How can an antibody grip a set of β-strands where small side chains and hydrophobic ones lie close to polar and acidic groups? That is the chemical problem posed by this site, on a Morganellaceae protein containing a trimeric autotransporter adhesin YadA-like C-terminal membrane anchor domain. All structures and binding effects here are computed rather than measured, and may be mistaken.

Target sequence: MHSAIDDSRKQAVSSGQQYTNARFTELEASMNGRFNSVEQQMNKNADRANAGIASVAAMANIPYTDNTRFSVGLGAGNYHNGNAVAFGGQLRMENNVNLRTSVSWNSEDSAVYGAGVAFGF

Starting antibody Fv: VH: EVQLVESGGGLVQPGRSLTLSCGASGFPYPSLEEHWVRQAPGKGLEWVSGIHIPLNKEGYADSVKGRFIISRDNAKNSLYLHMRSLTAEDTALYYCAKHVPTFEKGPGGLDYWGQGTLVTVSS VL: QSVLTQPPSVSAAPGQKVAISCSGSTSIFKKNKLSWYQQFPGTAPKLLLYDYDKRPSGIPDRFSGSKSGTSATLGITGLQTGDEAVYFCSTGNIMDPYVLFGGGTKLTVL

Here is the predicted structure of the unmutated complex.
């Protein structure tokens, strides 16, 4: 009687430990998977941001001419692992109005566009 | 009527020097990159040297590094390759090629090629 | 290490399709953009595709490209006898002047 009760108690504890260990292993795997997914998303977002900043740097550094009606130019930019090149055009109008438009391509295979106008007085 | 015209090729003896030129005309947009690419008779294409124009960076293939110098004259819109210590392995047709981005075509690839100038290095 | 590998030759009948592969190391494909060139005998190379799959103006849409891992593929459908040429893949970076060419693939249309 005591031996059979002892064996049943030991088996119940062992089964409970196996269940608890399996649930912990499942939770740990689920948590690690979620952390990995978030880390990958964070890295992807950082790469896209770096590439976008590089694109803006490239567009900002196009050295348009000061004394022609039309000019076109190229720029390049880098920020961390982000790289970009830009192409742009500028139109200087007679009434002291200056127009610009540009496009940039970056290391994350995206295009960035810009346009601007200036008025002189 | 965009044109790239290479010149300066010819027959030279090993150990001698030669300067190649590439004149460009009719281009409505600036180059991002300008390159020399060579092709030995019956062989494939081999990149030799290039310039990234906005960054003013030059590059050389290992096979020519220390012997060849690429340069550009912005006023003449001309690209040069100054070759020293020539060997038989330098015998090839030398192409000038350019990468010229536009609003319609992004960066990538060599858009324009000349017809090449032949360099023969032989005793 | 810094090598782009292409088959030396491929062939197919008119009207069929072919694929030309270009493979290299992980570092080449991770850092660089890939382009394809067509060269007829006695002429300069012509840019066929850039950035793996983009066609310049004037290139028919029967020329296509793709990337898978460390391999890029040039696809040609509706083969014509005038497509018989050597095809090169090439890699480069938008921020530096370094370029690498594959060994070339001769396409025969029979």
């Amino acid at each position: 009687m005591h031996s059979a009760i002892d064996d049943s108690r030991k088996q119940a504890v062992s089964s409970g430990q196996q269940y608890t260990n399996a649930r912990f292993t499942e939770l740990e795997a689920s948590m690690n998977g979620r952390f990995n997914s978030v880390e990958q998303q964070m890295n992807k977002n950082a790469d896209r941001a770096n590439a976008g900043i590089a694109s803006v740097a490239a567009m900002a550094n196009i050295p348009y001419t000061d004394n022609t009606r039309f000019s076109v130019g190229l720029g390049a930019g880098n920020y961390h692992n982000g790289n970009a090149v830009a192409f742009g055009g500028q139109l200087r109008m007679e009434n002291n109005v200056n127009l610009r438009t540009s496009v940039s391509w970056n290391s994350e295979d995206s295009a960035v566009y810009g346009a601007g106008v200036a008025f002189g007085f | 009527e965009v044109q790239l015209v290479e010149s300066g090729g010819g027959l030279v003896q090993p150990g001698r020097s030669l300067t190649l030129s590439c004149g460009a005309s009719g281009f409505p947009y600036p180059s991002l990159e300008e390159h020399w690419v060579r092709q030995a008779p019956g062989k494939g294409l081999e990149w030799v040297s290039g310039i990234h124009i906005p960054l003013n960076k030059e590059g050389y293939a290992d096979s020519v590094k220390g012997r060849f110098i690429i340069s550009r004259d912005n006023a003449k819109n001309s690209l040069y390759l100054h070759m020293r210590s020539l060997t038989a392995e330098d015998t090839a047709l030398y192409y000038c090629a350019k990468h010229v981005p536009t609003f319609e075509k992004g960066p990538g690839g060599l858009d324009y090629w000349g017809q090449g100038t032949l360099v023969t290095v032989s005793s | 290490q810094s090598v782009l590998t292409q088959p030396p030759s491929v062939s197919a009948a008119p009207g069929q399709k072919v694929a030309i592969s270009c493979s290299g190391s992980t570092s080449i494909f991770k850092k660089n953009k890939l382009s394809w060139y067509q060269q007829f005998p006695g002429t300069a190379p012509k840019l066929l595709l850039y950035d793996y799959d983009k066609r310049p103006s004037g290139i028919p849409d029967r020329f296509s490209g793709s990337k898978s891992g460390t391999s890029a593929t040039l696809g040609i459908t509706g083969l014509q006898t005038g497509d018989e040429a050597v095809y090169f893949c090439s890699t480069g970076n938008i921020m530096d002047p370094y370029v690498l060419f594959g060994g070339g693939t001769k396409l025969t249309v029979l």

Numbering runs sequentially along each chain, not by an antibody scheme. Binder residues are marked VH or VL.

## Trial 1

Problem: Is VH K105->R / VL K33->N likely to hurt the interaction?

Solution: No, it is predicted to help, and both mutations are kept. In CDR-L1, neutral asparagine gives up the salt bridge to target D109. The CDR-H3 arginine only grazes target W105, as lysine does. Elsewhere, VH P101 gains target F87 and VH P30 loses target G73. These contacts do not clearly explain the improvement.

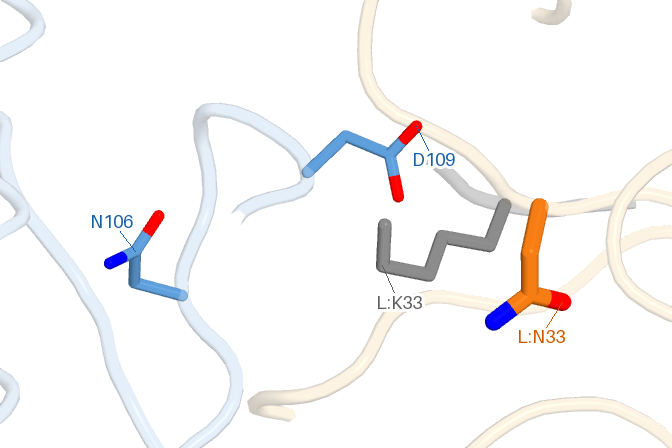
VL K33->N is shown with target N106 and D109, the old side chain in gray, the new in orange and the target residues in blue. Throughout, dashed lines are the polar contacts of just the one model drawn; some don't hold up in repeat predictions, and the text doesn't count them.

## Trial 2

Problem: What happens to binding with VH Y29->F / VH P101->L / VL N33->K?

Solution: Predicted binding goes up, making this the best design so far. In CDR-H3, leucine keeps proline's contacts with target F87 and W105 and also reaches L74 and V85, plausibly because a longer nonpolar side chain suits this greasy patch. VL K33 restores the salt bridge to target D109, while CDR-H1 position 29 loses its hold on target V72 and F87. No single mutation can take the credit.

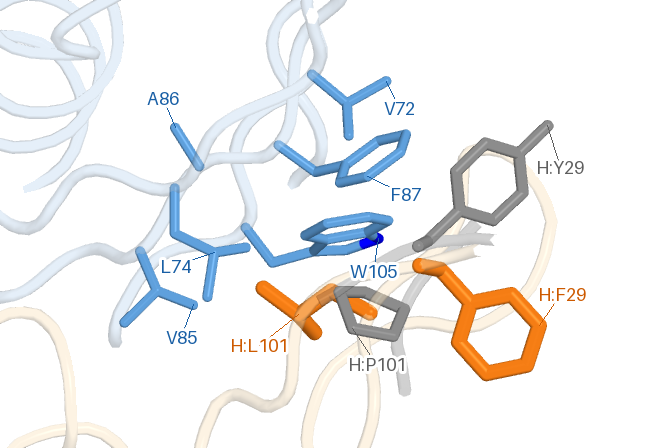
VH P101->L / VH Y29->F is shown with target V72, L74, V85, A86, F87 and W105.

## Trial 3

Problem: Should VH T102->Y / VL D51->K be avoided?

Solution: Yes, predicted binding drops sharply, so neither is kept. The CDR-L2 lysine turns a like-charge encounter with target D109 into a salt bridge. However, the CDR-H3 tyrosine loses threonine's faint touch on target F87, and VH L101 leaves target L74, V85 and F87. The lost hydrophobic contact may outweigh the improved charge pairing.

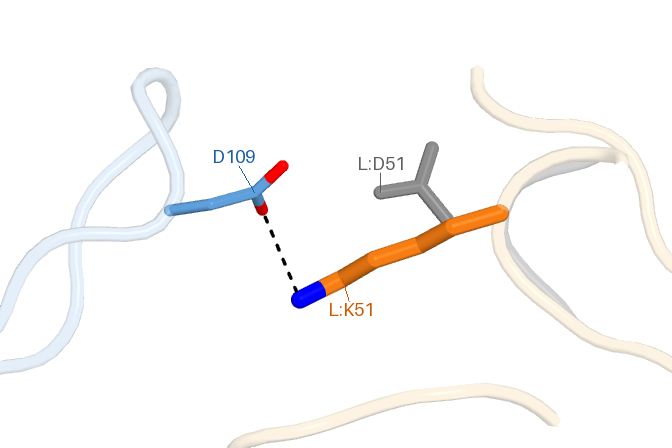
VL D51->K is shown with target D109, the old binder laid onto the new pose.

## Trial 4

Problem: What consequence does VH P28->V / VH G106->E / VL M95->F have for binding?

Solution: Modelled binding becomes stronger, and all three mutations are carried forward. At VL 95 in CDR-L3, methionine meets target A76 and N83, whereas phenylalanine covers N83, A84, V85, N106 and S107. A flat ring may suit this stretch of modest side chains, though its effect is not isolated. VH 28 makes no lasting contact either way, and VH 106 still only brushes target W105.

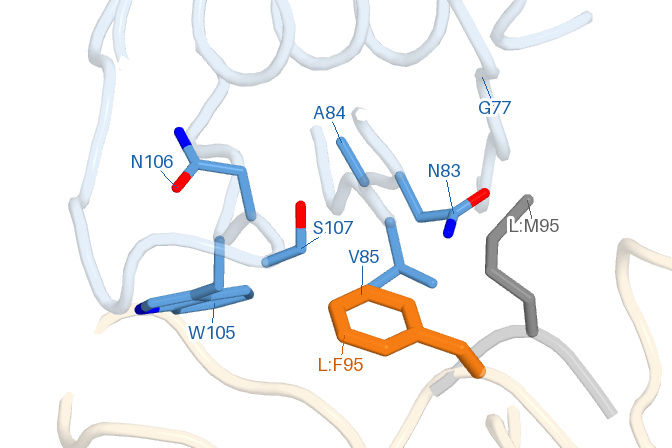
VL M95->F is shown with target G77, N83, A84, V85, W105, N106 and S107.

## Trial 5

Problem: Would VH F103->H / VH P107->S / VL K33->Y harm the interaction?

Solution: Yes, it is predicted to do severe harm, and is dropped. In CDR-H3, VH F103 lies across target F87, G88, T101, S102 and V103, and VH P107 rests against target W105. Their more polar replacements hold none of these contacts, and VL Y33 forfeits the salt bridge to target D109. Any of these losses could contribute.

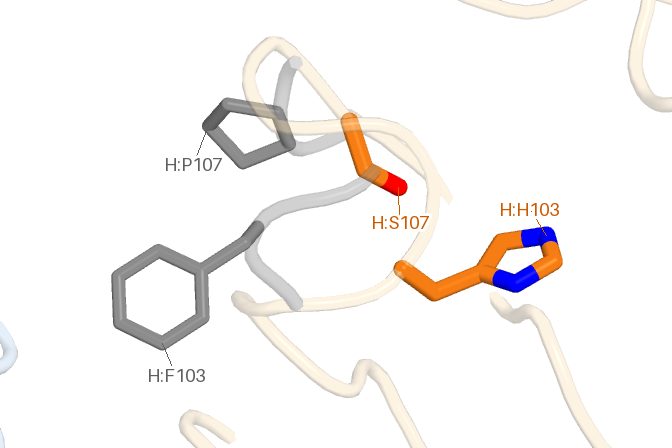
VH F103->H / VH P107->S is shown with the old binder laid onto the new pose and no target residue near enough to draw.

## Trial 6

Problem: How does binding respond to VH P54->M / VH F103->V / VL K33->N?

Solution: It is expected to fall far below that of the best design so far. The variant cannot be placed reliably, so its contacts are unknown. It removes the CDR-H2 proline lying against target L74, G75 and A76, the VH F103 ring, and the charge paired with target D109.

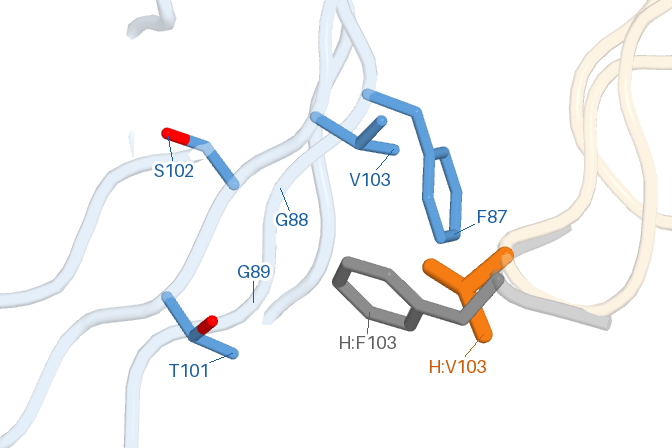
VH F103->V is shown with target F87, G88, G89, T101, S102 and V103.

## Trial 7

Problem: Is VH E106->G / VH G109->Y / VL Y98->F a combination to avoid?

Solution: Yes, computed binding falls steeply, and it is set aside. Before and after, VH 106 skims target W105, while VH 109 in CDR-H3 and VL 98 in CDR-L3 make no stable contact. Yet VH P54 loses target G75, and VL I94 and F95 lose target V85, suggesting an indirect effect through loop shape.

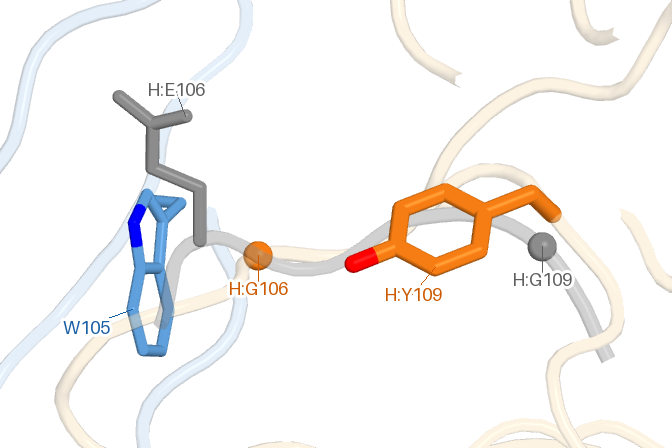
VH E106->G / VH G109->Y is shown with target W105.

## Trial 8

Problem: What effect does VH R105->E / VH P107->I / VL F95->M have?

Solution: Predicted binding becomes much weaker, so nothing is kept. Methionine retreats from the ring's broad footprint to target A76 and N83, and isoleucine loses proline's contact with target W105. VH 105 stays at the fringe despite its reversed charge. New contacts elsewhere, including VH L101 with target V85, apparently fail to compensate.

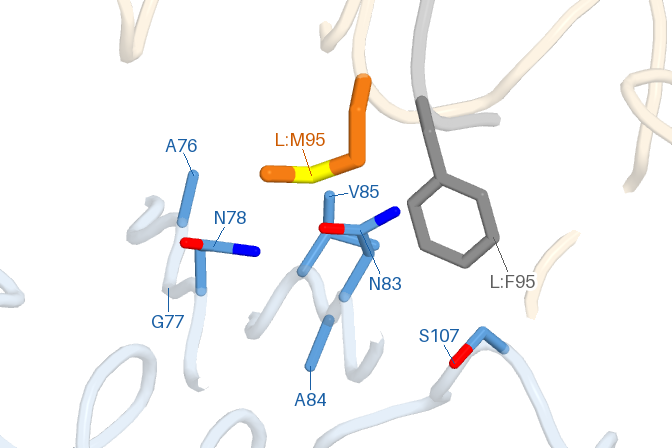
VL F95->M is shown with target A76, G77, N78, N83, A84, V85 and S107.

## Trial 9

Problem: Is VH E106->L / VH P107->M / VL I94->V likely to hurt binding?

Solution: Yes, it is predicted to hurt, and the best design so far stands. Leucine gains contact with target V103 and W105, methionine retains W105, and the shorter CDR-L3 valine still meets target V85. But VH L101 loses target W105 and VL F95 loses target V85, so added hydrophobic bulk may merely displace existing contacts.

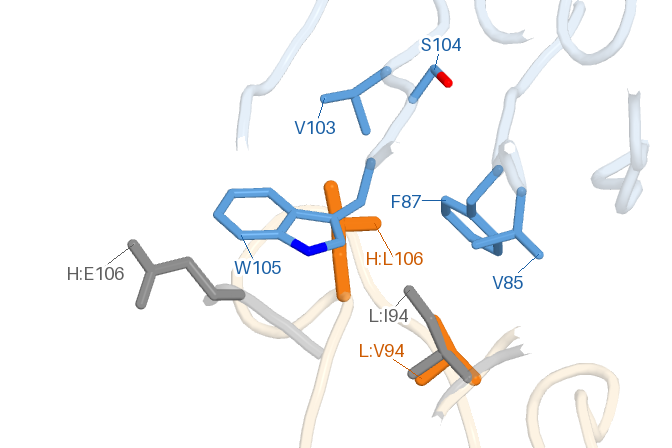
VH E106->L / VL I94->V is shown with target V85, F87, V103, S104 and W105.

## Trial 10

Problem: What happens to binding in the VH F103->P / VL F95->V variant?

Solution: Predicted binding goes far down, and the pair is discarded. No trustworthy pose emerges. Both replacements are probably too small to cover the surfaces that the rings occupy around target F87 and V85, and proline may also reshape CDR-H3.

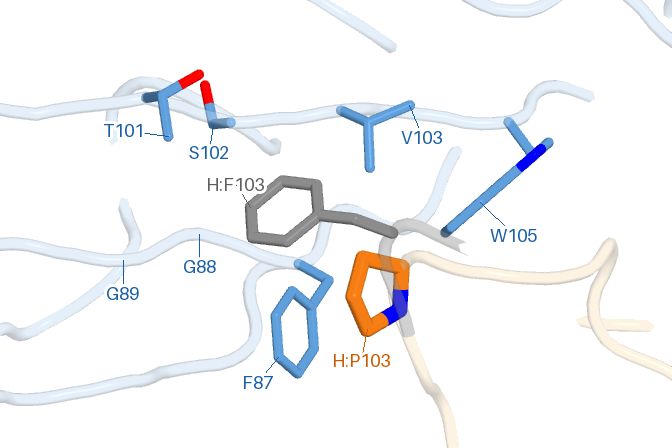
VH F103->P is shown with target F87, G88, G89, T101, S102, V103 and W105.

## Trial 11

Problem: Should a designer avoid VH L101->P / VH E106->G / VL F95->M?

Solution: Yes, modelled binding drops heavily, so these reversions are not adopted. Proline keeps target F87 and W105 but falls short of L74, and methionine again meets only target A76 and N83. This supports the value of the larger side chains at VH 101 and VL 95 without separating their effects from that of VH 106, which stays peripheral.

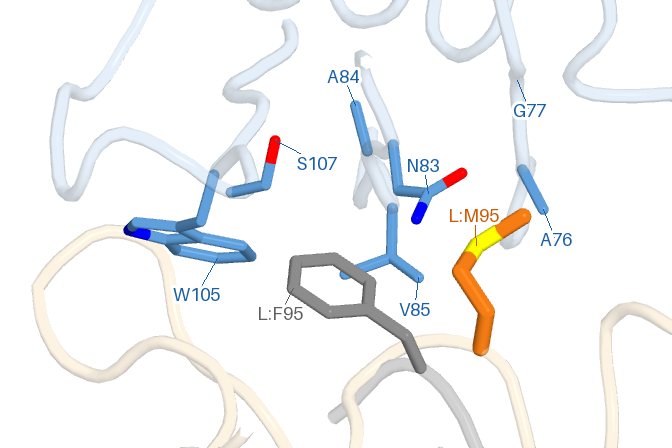
VL F95->M is shown with target A76, G77, N83, A84, V85, W105 and S107.

## Trial 12

Problem: What does VH P54->D / VH F103->Y do to binding?

Solution: Binding is computed to be far weaker, and neither mutation stays. Without a dependable pose, the reasons are conjecture. Aspartate would bring charge beside nonpolar target L74 and A76, while tyrosine's hydroxyl may lack room or a partner near target F87 and V103.

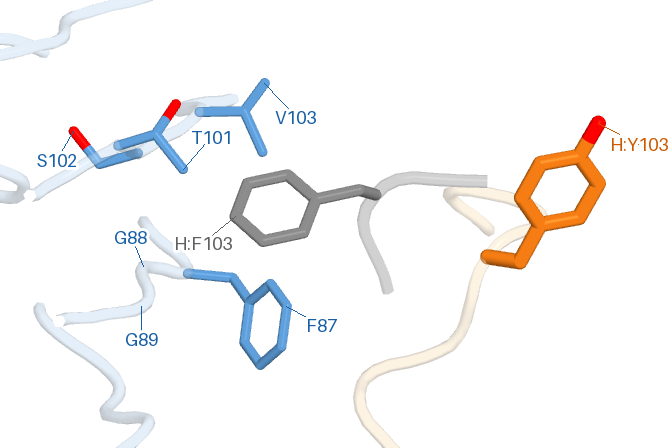
VH F103->Y is shown with target F87, G88, G89, T101, S102 and V103, the variant laid onto the earlier pose.

## Trial 13

Problem: Would VH T102->K / VL I94->V / VL F95->Y impair the interaction?

Solution: Yes, the predicted loss against the best design so far is large. The variant's placement is uncertain, so contacts cannot explain it. Lysine might put charge near target F87 and W105, while the CDR-L3 mutations trim one side chain at target V85 and make another more polar.

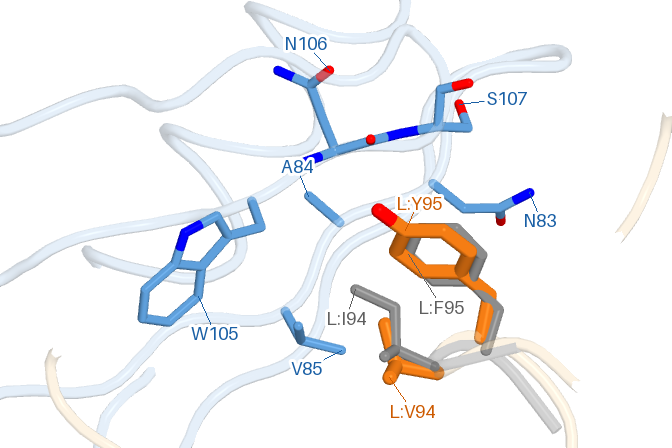
VL F95->Y / VL I94->V is shown with target N83, A84, V85, W105, N106 and S107.

## Trial 14

Problem: How does binding change with VH P54->R / VH P107->V / VL F95->Y?

Solution: It is expected to decline greatly, and the variant is dropped. No convincing arrangement is found. Losing the prolines at target G75 and W105 could loosen their loops, and arginine and tyrosine add polar groups that may be costly to bury.

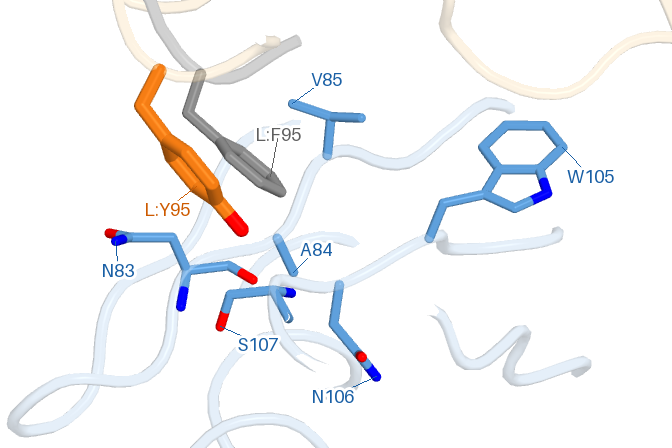
VL F95->Y is shown with target N83, A84, V85, W105, N106 and S107, the variant laid onto the earlier pose.

## Trial 15

Problem: Should VH P54->F / VL F95->I be avoided?

Solution: Yes, predicted binding drops far below that of the best design so far, with the pose unresolved. Both replacements are hydrophobic, so shape probably matters too. Phenylalanine may crowd target G75 and A76, and branched isoleucine may not substitute for a flat ring.

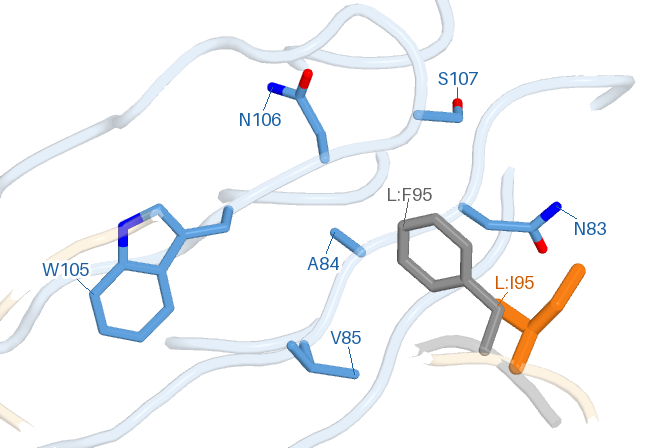
VL F95->I is shown with target N83, A84, V85, W105, N106 and S107, the variant laid onto the earlier pose.

## What the predictions favor

The overall best design comes from trial 4 and carries VH P28->V / VH Y29->F / VH P101->L / VH K105->R / VH G106->E / VL M95->F. Its predicted binding is far better than that of the starting design, with moderate confidence in the modelled interface.

Final sequence: VH: EVQLVESGGGLVQPGRSLTLSCGASGFVFPSLEEHWVRQAPGKGLEWVSGIHIPLNKEGYADSVKGRFIISRDNAKNSLYLHMRSLTAEDTALYYCAKHVLTFEREPGGLDYWGQGTLVTVSS VL: QSVLTQPPSVSAAPGQKVAISCSGSTSIFKKNKLSWYQQFPGTAPKLLLYDYDKRPSGIPDRFSGSKSGTSATLGITGLQTGDEAVYFCSTGNIFDPYVLFGGGTKLTVL

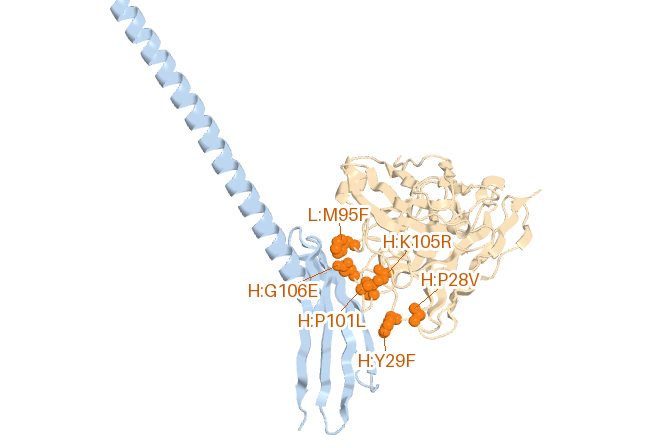
The final complex is shown with the target pale blue, the binder pale orange and the side chains that differ from the start as orange spheres.

The predictions favor a closely fitted hydrophobic surface, although grouped mutations make each position's role an inference. Phenylalanines at VH 103 and VL 95 spread across the strands, leucine at VH 101 spans target L74, F87 and W105, and compact prolines suit VH 54 and VH 107. Nonpolar VH F29, P30, L32 and L55 and VL I94 complete the patch. VL K33 pairs with target D109, though one improved variant does without it.

The predictions disfavor combinations that shrink the rings at VH 103 and VL 95 or make them polar, replace the prolines at VH 54 and VH 107, or gain a salt bridge at the expense of hydrophobic contact.